# A minibinder against probable nicotinate-nucleotide adenylyltransferase

The target was a probable nicotinate-nucleotide adenylyltransferase from Bacillota.

Target sequence: MKREKIGIMGGTFDPIHNGHLILAEYARTTFGLDKILFIPTGKPPHKDKDSISSNSHRYNMTLFAINSNPYYLISSIEIQRESIAYTIDTIKYLKSKFNYTDFYFILGSDSLYQIHKWKDYKELLGLCNFIVAKRQDLDNDNLKVKIKELSELYGSPLSILESPLIDISSTEIRNRVKKGLSIKYLVPESVEQYIEKNKLYKE

Starting binder: MTADELDKAIEATERDLYNLVDDYVLQRSKYEIAKGKNDEDYKFDFPGYTKKFISDFGKTLAKLIRLEAERAAL

Backbone model:
Amino acid sequence: MKREKIGIMGGTFDPIHNGHLILAEYARTTFGLDKILFIPTGKPPHKDKDSISSNSHRYNMTLFAINSNPYYLISSIEIQRESIAYTIDTIKYLKSKFNYTDFYFILGSDSLYQIHKWKDYKELLGLCNFIVAKRQDLDNDNLKVKIKELSELYGSPLSILESPLIDISSTEIRNRVKKGLSIKYLVPESVEQYIEKNKLYKE
Amino acid sequence: MTADELDKAIEATERDLYNLVDDYVLQRSKYEIAKGKNDEDYKFDFPGYTKKFISDFGKTLAKLIRLEAERAAL
């Protein structure tokens, strides 16, 4: 029986940018995934409202960024959650809703080194597959050792993704908009237009 | 409507939009899995559902736009 393979791209997406999309597409094609599910994270209830854009804006920008790609999907599960959104809770929810689906959680190598700080990380490592995006300045041997350790201890299927190093950040995009500088080609046109129409990041 | 009533209506309409999209994503996944394995027990009318989804999404988005315009005018 063929099982669906869905990659998971989590993030604040404030805004989503072409670095996210390039990484997602490399993961999809390298590992033969059927879909990529984008999950914007929720805004913490105690955070300064001016520190991140509203859930609605971040969701809409993500939706419009991916709308032209038939392999890309979005979920509101984390932005609708009233509490802090922990990855293990999100994965458990998705597994309860999507029968016959294998999930592939996509994270950067920096995050992998810190995964022991994630809620219930030992259980999480056994619940789904992981795709580790190799980042700059990391020793390949160190990453391979970490992956082998986690696989042996927790049964986690982890794979390394080699993708272009794309130095695009949401923080730099927000700063450029504040300064009246162009963000052309850093984000999809739909996101650029959304930012302009809604006067985002102008402060 | 008051500003508070409009804010509550906007929030409810946003949830409707999220739920429509989340359900579409789930139903599309089920449909594609059923097609891939030629599941003769799959009886859900996904093409009909998709037509209704497009209509409901459009109506919900139009309602949201109208509510936001009313709120901004206060």
């Amino acid at each position: 029986m063929k099982r669906e393979k869905i990659g998971i791209m989590g993030g604040t997406f404030d805004p989503i940018h072409n670095g996210h999309l390039i990484l997602a597409e490399y993961a999809r094609t390298t590992f033969g995934l059927d879909k990529i599910l984008f999950i914007p994270t929720g805004k913490p209830p105690h955070k300064d409202k001016d520190s991140i854009s509203s859930n609605s804006h971040r969701y809409n920008m993500t939706l419009f960024a991916i709308n032209s790609n038939p392999y890309y999907l979005i979920s509101s599960i984390e932005i609708q959650r009233e509490s802090i959104a922990y990855t293990i809770d999100t994965i458990k929810y998705l597994k309860s809703k999507f029968n016959y689906t294998d999930f592939y959680f996509i994270l950067g190598s920096d995050s992998l080194y810190q995964i022991h700080k994630w809620k219930d990380y030992k259980e999480l490592l056994g619940l789904c597959n992981f795709i580790v995006a190799k980042r700059q300045d990391l020793d390949n041997d160190n990453l391979k050792v970490k992956i082998k350790e986690l696989s042996e201890l927790y049964g986690s299927p982890l794979s390394i993704l080699e993708s272009p190093l794309i130095d695009i950040s949401s923080t730099e995009i927000r700063n450029r908009v504040k300064k009246g500088l162009s963000i052309k080609y850093l984000v999809p046109e739909s996101v650029e237009q959304y930012i302009e129409k809604n006067k985002l990041y102008k402060e | 409507m008051t500003a508070d009533e409009l804010d509550k209506a906007i929030e409810a309409t946003e949830r409707d939009l999220y739920n429509l999209v989340d359900d579409y994503v789930l139903q599309r996944s089920k449909y594609e899995i059923a097609k891939g394995k030629n599941d003769e027990d799959y009886k859900f009318d996904f093409p009909g559902y998709t037509k209704k989804f497009i209509s409901d999404f459009g109506k919900t988005l139009a309602k949201l736009i109208r509510l936001e315009a009313e709120r901004a005018a206060l």

All structures and binding effects described here were predicted by computation, and none was measured.

## The first helix and its partner

The first variant was p.Val25Thr + p.Leu26Val + p.Arg28Gln + p.Ile33Met, all in the binder's first helix. Val25 had packed against target Leu73 and Phe98, Leu26 against target Lys97 and Phe98, and Ile33 against target Glu4 and Tyr100. Arg28 had hydrogen-bonded to the backbone of target Pro70, near the like-charged Lys35. Computed binding fell steeply, so the starting design remained the template, the best design so far. Thr25, Val26 and Met33 kept the same neighbors, while Gln28 lost the hydrogen bond. Poorer nonpolar packing around target Phe98 may have contributed, but the swaps could not be judged separately.

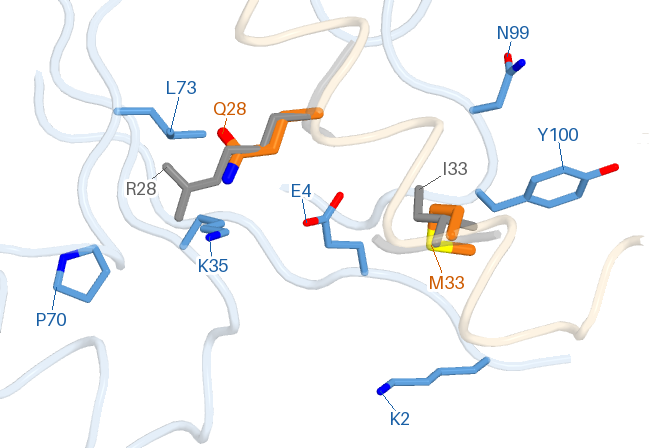
The swaps p.Ile33Met and p.Arg28Gln, with old side chains in gray, new ones in orange, and target residues including Glu4, Lys35, Pro70 and Tyr100 in blue. These views use one predicted model apiece and draw its polar contacts as dashes; the text counts only contacts that most of the models share.

In the second helix, p.Leu61Gln replaced a leucine that had no consistent contact with the target. The result was a predicted gain, and this variant became the template. Gln61 only grazed target Phe64. A polar amide may suit a partly exposed position better than leucine, though so faint a contact explains little.

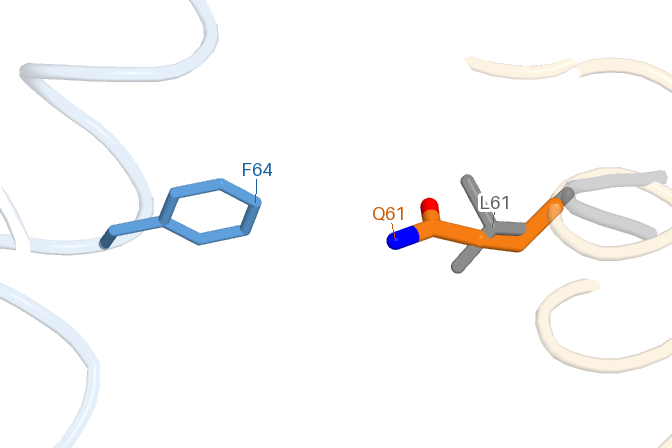
The p.Leu61Gln swap beside target Phe64.

The swap p.Leu26Ile moved the branch point of the side chain resting on target Lys97 and Phe98. Computed binding was essentially unchanged, and the template kept leucine. Isoleucine reached the same residues, suggesting that this patch accepted either shape of an equally large hydrocarbon.

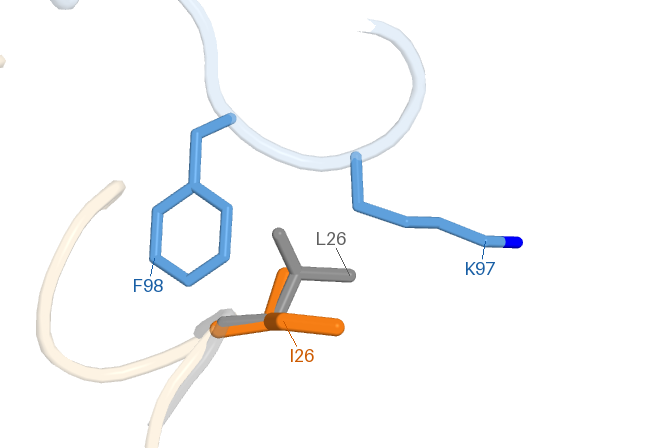
The p.Leu26Ile swap against target Lys97 and Phe98.

## Around target Ser76, Gln80 and the amino terminus

With p.Asp22Gln, a longer, neutral side chain replaced an aspartate that had nestled against target Ser76 and hydrogen-bonded to both its hydroxyl and its backbone. The calculation strongly disfavored the variant. The binder could no longer be placed with confidence, so no new contacts could be read. A short carboxylate can accept hydrogen bonds from a serine hydroxyl and backbone NH together, an arrangement glutamine probably could not reproduce.

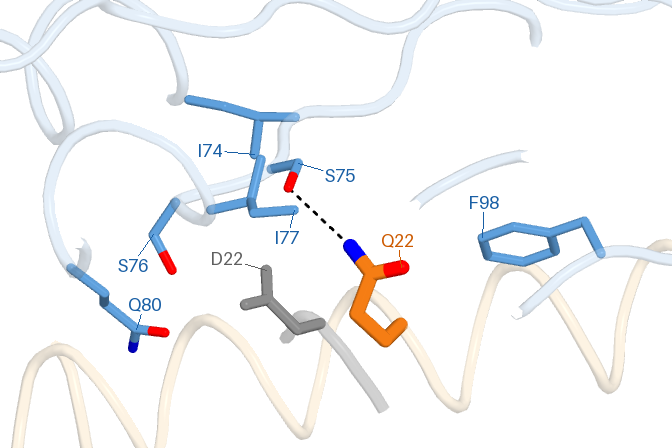
The p.Asp22Gln swap near target Ser75, Ser76 and Gln80.

The next variant combined p.Arg15Asn + p.Arg28Val + p.Glu32Pro + p.Phe57Leu. Arg15 had hydrogen-bonded to target Gln80 and Arg28 to the target Pro70 backbone; Glu32 had formed a salt bridge with target Lys35, and Phe57 had brushed target Leu63. A large predicted loss followed, with no reliable placement of the binder. Proline lacks the backbone NH that a helix needs and may have distorted the first helix, although its effect was not isolated.

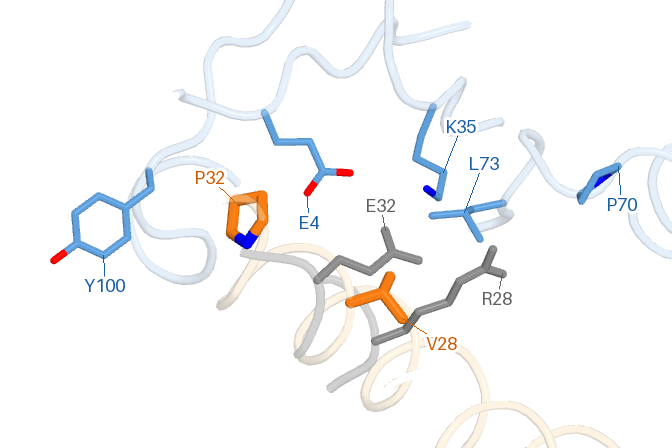
The swaps p.Arg28Val and p.Glu32Pro near target Glu4, Lys35 and Pro70.

The swap p.Ile33Val trimmed a carbon from the side chain lying against target Glu4 and Tyr100. The calculation showed no real preference, and isoleucine stayed. Valine retained both neighbors, so the extra carbon appeared to add little.

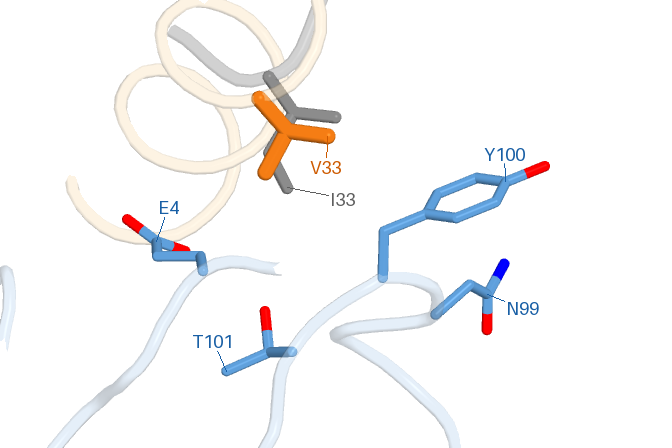
The p.Ile33Val swap beside target Glu4 and Tyr100.

Farther along the helix, p.Lys37Phe put an aromatic ring in place of a lysine that had skimmed target Met1 and Tyr100. Predicted binding held level, and the swap was not kept. Phe37 packed against target Met1 and Lys2. Chain ends are often mobile, which may be why this added packing earned nothing.

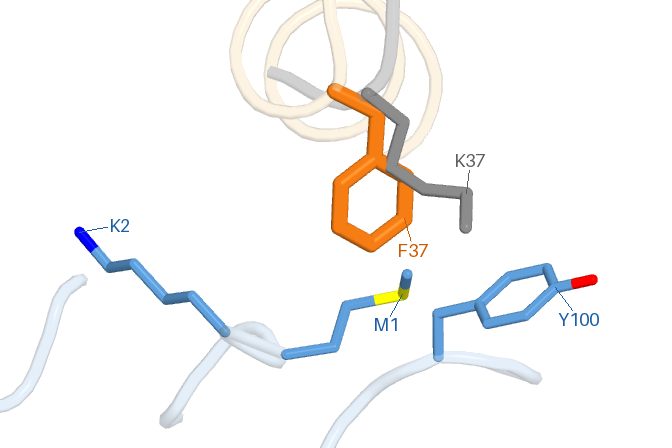
The p.Lys37Phe swap with target Met1, Lys2 and Tyr100.

In p.Arg15Lys, the arginine hydrogen-bonded to target Gln80 gave way to another positive residue. The variant was predicted to bind about as well as the template, which stood. Lysine made only glancing contact with Gln80, implying that the hydrogen bond was worth little, as is common where water can compete.

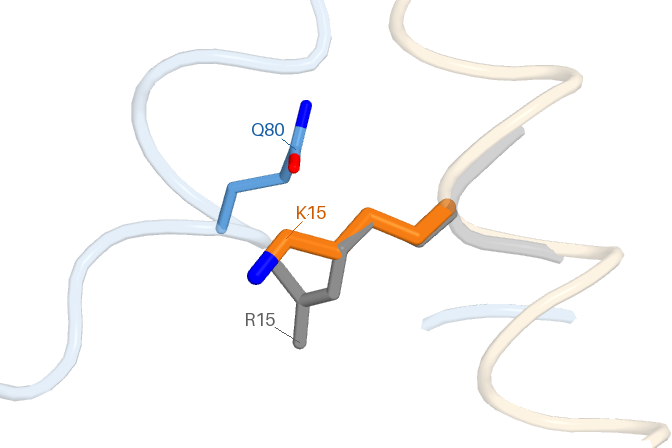
The p.Arg15Lys swap beside target Gln80.

The variant p.Asp22Ser substituted a small hydroxyl for the carboxylate that held the side chain and backbone of target Ser76. Computed binding went down sharply. Ser22 hydrogen-bonded to target Tyr59 instead, and the binder shifted. Its Tyr18 gained a hydrogen bond to the target Ser56 backbone, and its Val21 met target Tyr59 and Leu63. Meanwhile, binder Glu14, Tyr18 and Val25 lost their respective contacts with target Ser56, Gln80 and Phe98. The new interactions apparently could not make up for releasing Ser76.

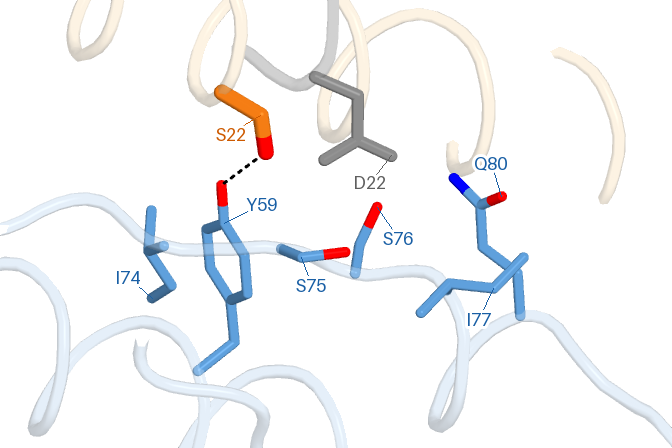
The p.Asp22Ser swap among target Tyr59, Ile74 and Ser76.

Back on the second helix, p.Gln61Met exchanged the glutamine at the edge of target Phe64 for a nonpolar residue of similar length. There was no clear predicted gain or loss, and glutamine was retained. Methionine made no lasting target contact. The earlier gain over leucine therefore probably did not depend on the amide; a flexible, unbranched side chain may have been what mattered.

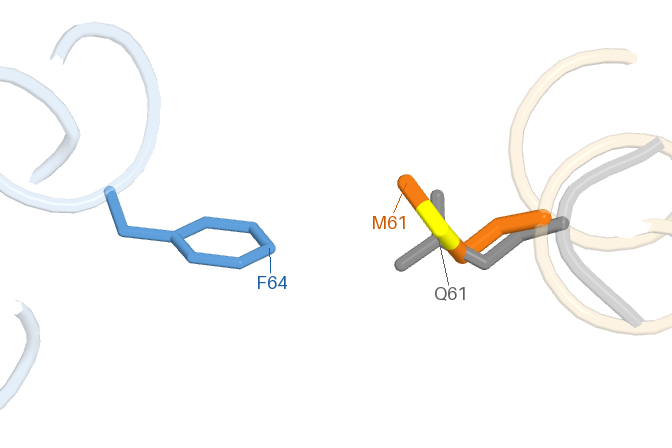
The p.Gln61Met swap near target Phe64.

The swap p.Asp22Ala cut the hydrogen-bonding partner of target Ser76 back to a methyl group. This variant was predicted to bind worse. Ala22 lightly touched target Tyr59 and Ile74, and the binder shifted again, bringing its Val21 onto target Tyr59 and Leu63 and its Glu11 near the like-charged target Glu82. Hydrogen bonds from binder Glu14 to target Ser56 and from binder Asn19 to target Gln80 disappeared. Losing the hold on Ser76 was again the likely cause, though the contacts did not explain why alanine cost less than serine.

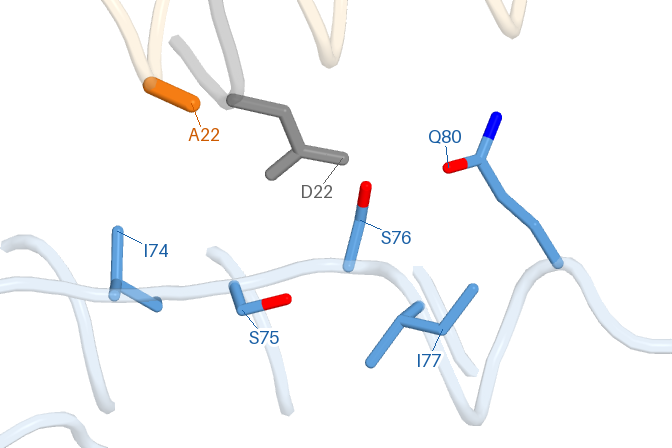
The p.Asp22Ala swap near target Ile74, Ser76 and Gln80.

## Polar contacts along the first helix

On its own, p.Arg28Gln removed the positive charge near target Lys35 by replacing the arginine bonded to the target Pro70 backbone. Computed binding hardly moved, and the template was unchanged. Gln28 scarcely reached target Lys35 and Leu73, so relief of repulsion may have offset the lost hydrogen bond. The first variant's large loss thus probably involved its other swaps, alone or in combination with this one.

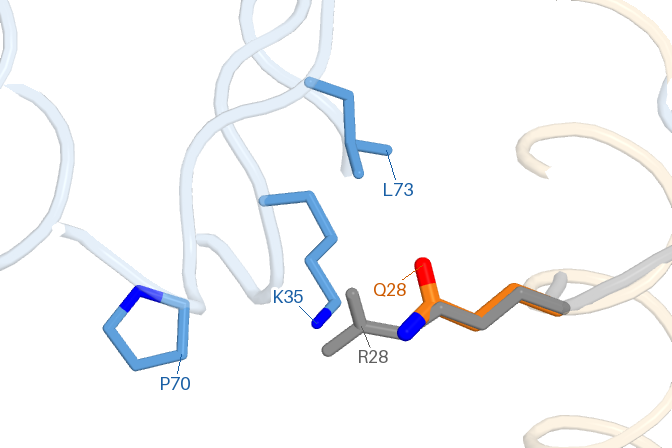
The p.Arg28Gln swap with target Lys35, Pro70 and Leu73.

One helical turn away, p.Glu32Ser removed a carboxylate that had paired with target Lys35 while lying close to target Glu4. The calculation was indifferent, and glutamate stayed. Ser32 made only marginal contact with Glu4. An attraction and a repulsion had vanished together and plausibly cancelled, which is why a salt bridge should be judged along with the charges around it.

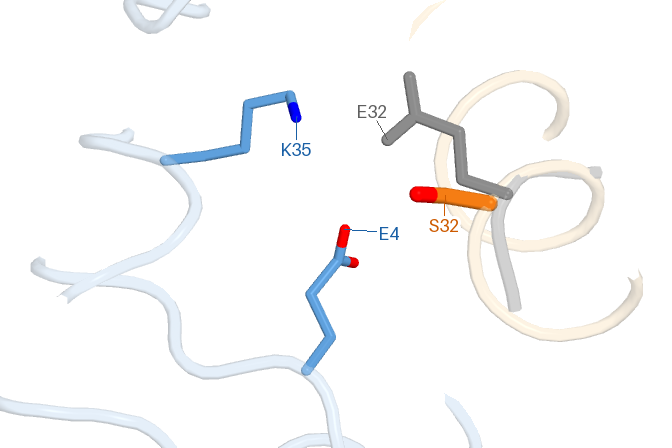
The p.Glu32Ser swap near target Glu4 and Lys35.

With p.Arg15Thr, the arginine bonded to target Gln80 lost both length and charge. Predicted binding remained about the same, and threonine was not carried forward. Thr15 only brushed Gln80. Together with the lysine result, this suggested that neither the hydrogen bond nor the positive charge mattered much here.

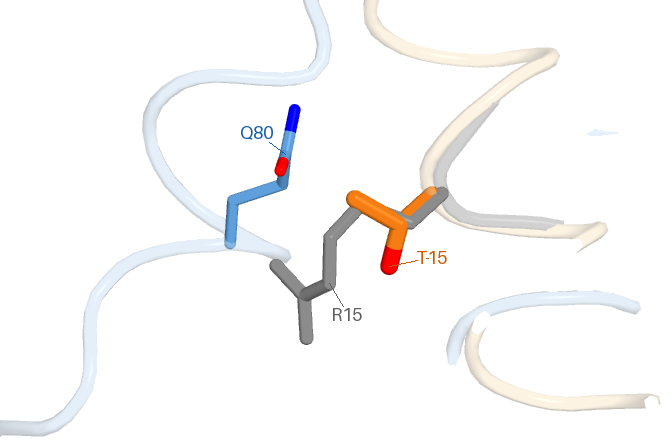
The p.Arg15Thr swap beside target Gln80.

The combination p.Arg15Lys + p.Asp22Asn + p.Arg28Ile + p.Phe57Val altered the binder's hydrogen-bonding partners for target Gln80, Ser76 and Pro70, along with its light contact on target Leu63. It was predicted to bind far worse, and no trustworthy arrangement of the complex emerged. Lys15 had been tolerated alone, whereas each earlier replacement of Asp22 had brought a predicted loss. Asparagine, similar in shape but uncharged and with a donor in place of an acceptor, was therefore a reasonable suspect, although the swaps at positions 28 and 57 could also have contributed.

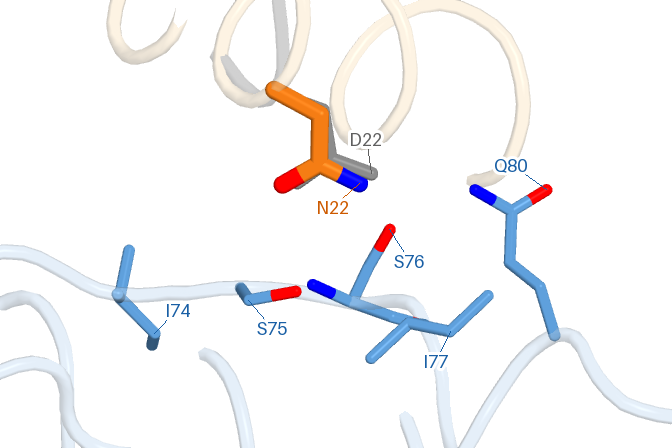
The p.Asp22Asn swap near target Ser75, Ser76 and Gln80, with the variant overlaid on the earlier design's pose.

## The target surface from Asn67 to Leu73

The swap p.Leu26Tyr introduced an aromatic ring where leucine had lain against target Lys97 and Phe98. Computed binding went up, making this variant, which still carried Gln61, the new template. Tyr26 packed against target Leu73 and Phe98, and the binder moved. Its Arg15 settled against target Gln80 and its Tyr18 bonded to the target Ser56 backbone, while its Arg28 drew away from target Lys35. In exchange, binder Glu14 and Val25 let go of target Ser56 and Phe98, respectively, and binder Glu11 approached target Glu82. The larger ring may have encouraged a better overall seating. Some of these changes had also accompanied disfavored swaps of Asp22, so they were unlikely to be sufficient in themselves.

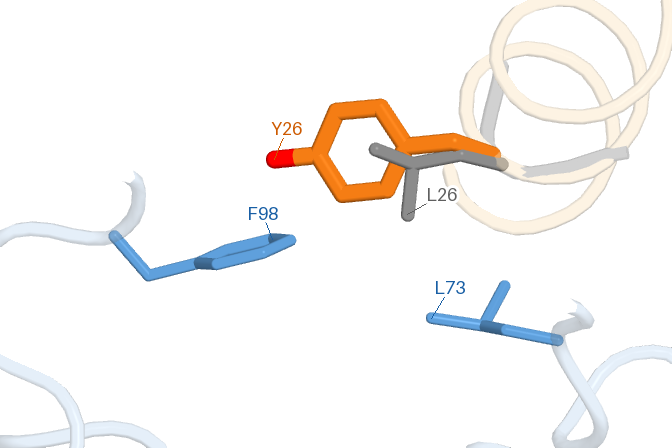
The p.Leu26Tyr swap against target Leu73 and Phe98, with the old binder overlaid on the new pose.

On that template came p.Val21Gly + p.Tyr26Leu + p.Arg28Phe + p.Ile65Asp. Val21 had packed against target Tyr59 and Leu63, and Tyr26 against target Leu73 and Phe98. Arg28 had by then been hydrogen-bonded to target Asn67, while Ile65, in the second helix, had no regular target partner. The calculation favored the variant, and it became the template.

Phe28 lay across target Asn67, Ser68 and Pro70. Gly21 lightly touched target Tyr59, Leu63 and Ile74, Leu26 just reached target Leu73, and Asp65 made no persistent contact. Binder Tyr18 gained packing against target Asn55 and Ser56, and its backbone hydrogen-bonded to target Tyr59. Aromatic rings often sit well against proline, and glycine may have let the helix approach Tyr59 more closely, but no single swap could be credited with the gain.

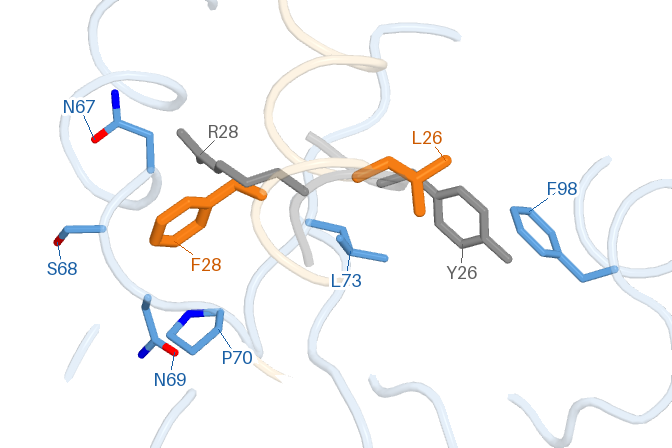
The swaps p.Arg28Phe and p.Tyr26Leu with target Asn67, Ser68, Pro70, Leu73 and Phe98.

## The interface as a whole

That variant was the best overall and was predicted to bind far better than the starting design, with a confidently modelled interface. It differed from the start by p.Val21Gly + p.Arg28Phe + p.Leu61Gln + p.Ile65Asp, position 26 having returned to leucine.

Final binder: MTADELDKAIEATERDLYNLGDDYVLQFSKYEIAKGKNDEDYKFDFPGYTKKFISDFGKTQAKLDRLEAERAAL

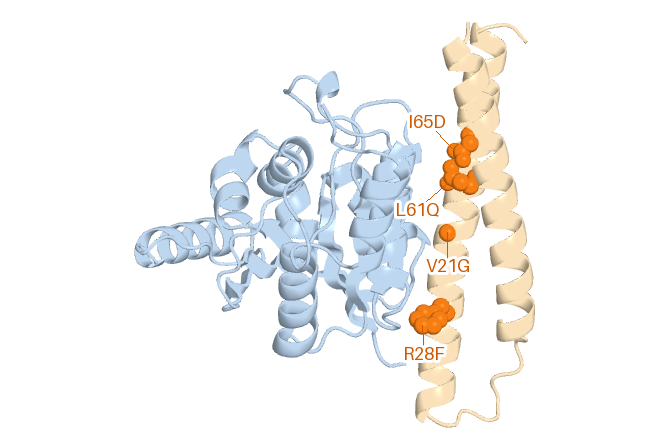
The whole final complex, with the target in pale blue, the binder in pale orange, and side chains that differ from the start as orange spheres.

Against this target, the predictions favored a helix anchored by aspartate at binder position 22, which in the final model hydrogen-bonded to target Tyr59 and to the side chain and backbone of Ser76. Nearby, binder Tyr18 spread over target Asn55, Ser56, Tyr59, Ser76, Ile79 and Gln80, and binder Asn19 bonded to Gln80, although neither position was varied.

The favored design surrounded this polar anchor with nonpolar packing: its Val25 on target Leu73 and Ile74, its Phe28 on the target stretch from Asn67 to Pro70, and its Phe57 on target Leu63 and Phe64. Glycine at 21 and the ring at 28 were supported only as part of a combination. At binder position 61, glutamine, which ended up bonded to target Asn60, was preferred to leucine, and methionine did about as well. Binder positions 15, 32, 33 and 37 tolerated the single swaps tried, and position 26 accepted leucine, isoleucine or tyrosine.

The predictions argued most clearly against replacing Asp22, whether with a smaller residue or a longer, neutral one. On the weaker evidence of combined swaps, they also argued against proline within the first helix and against making positions 25 and 26 less hydrophobic together.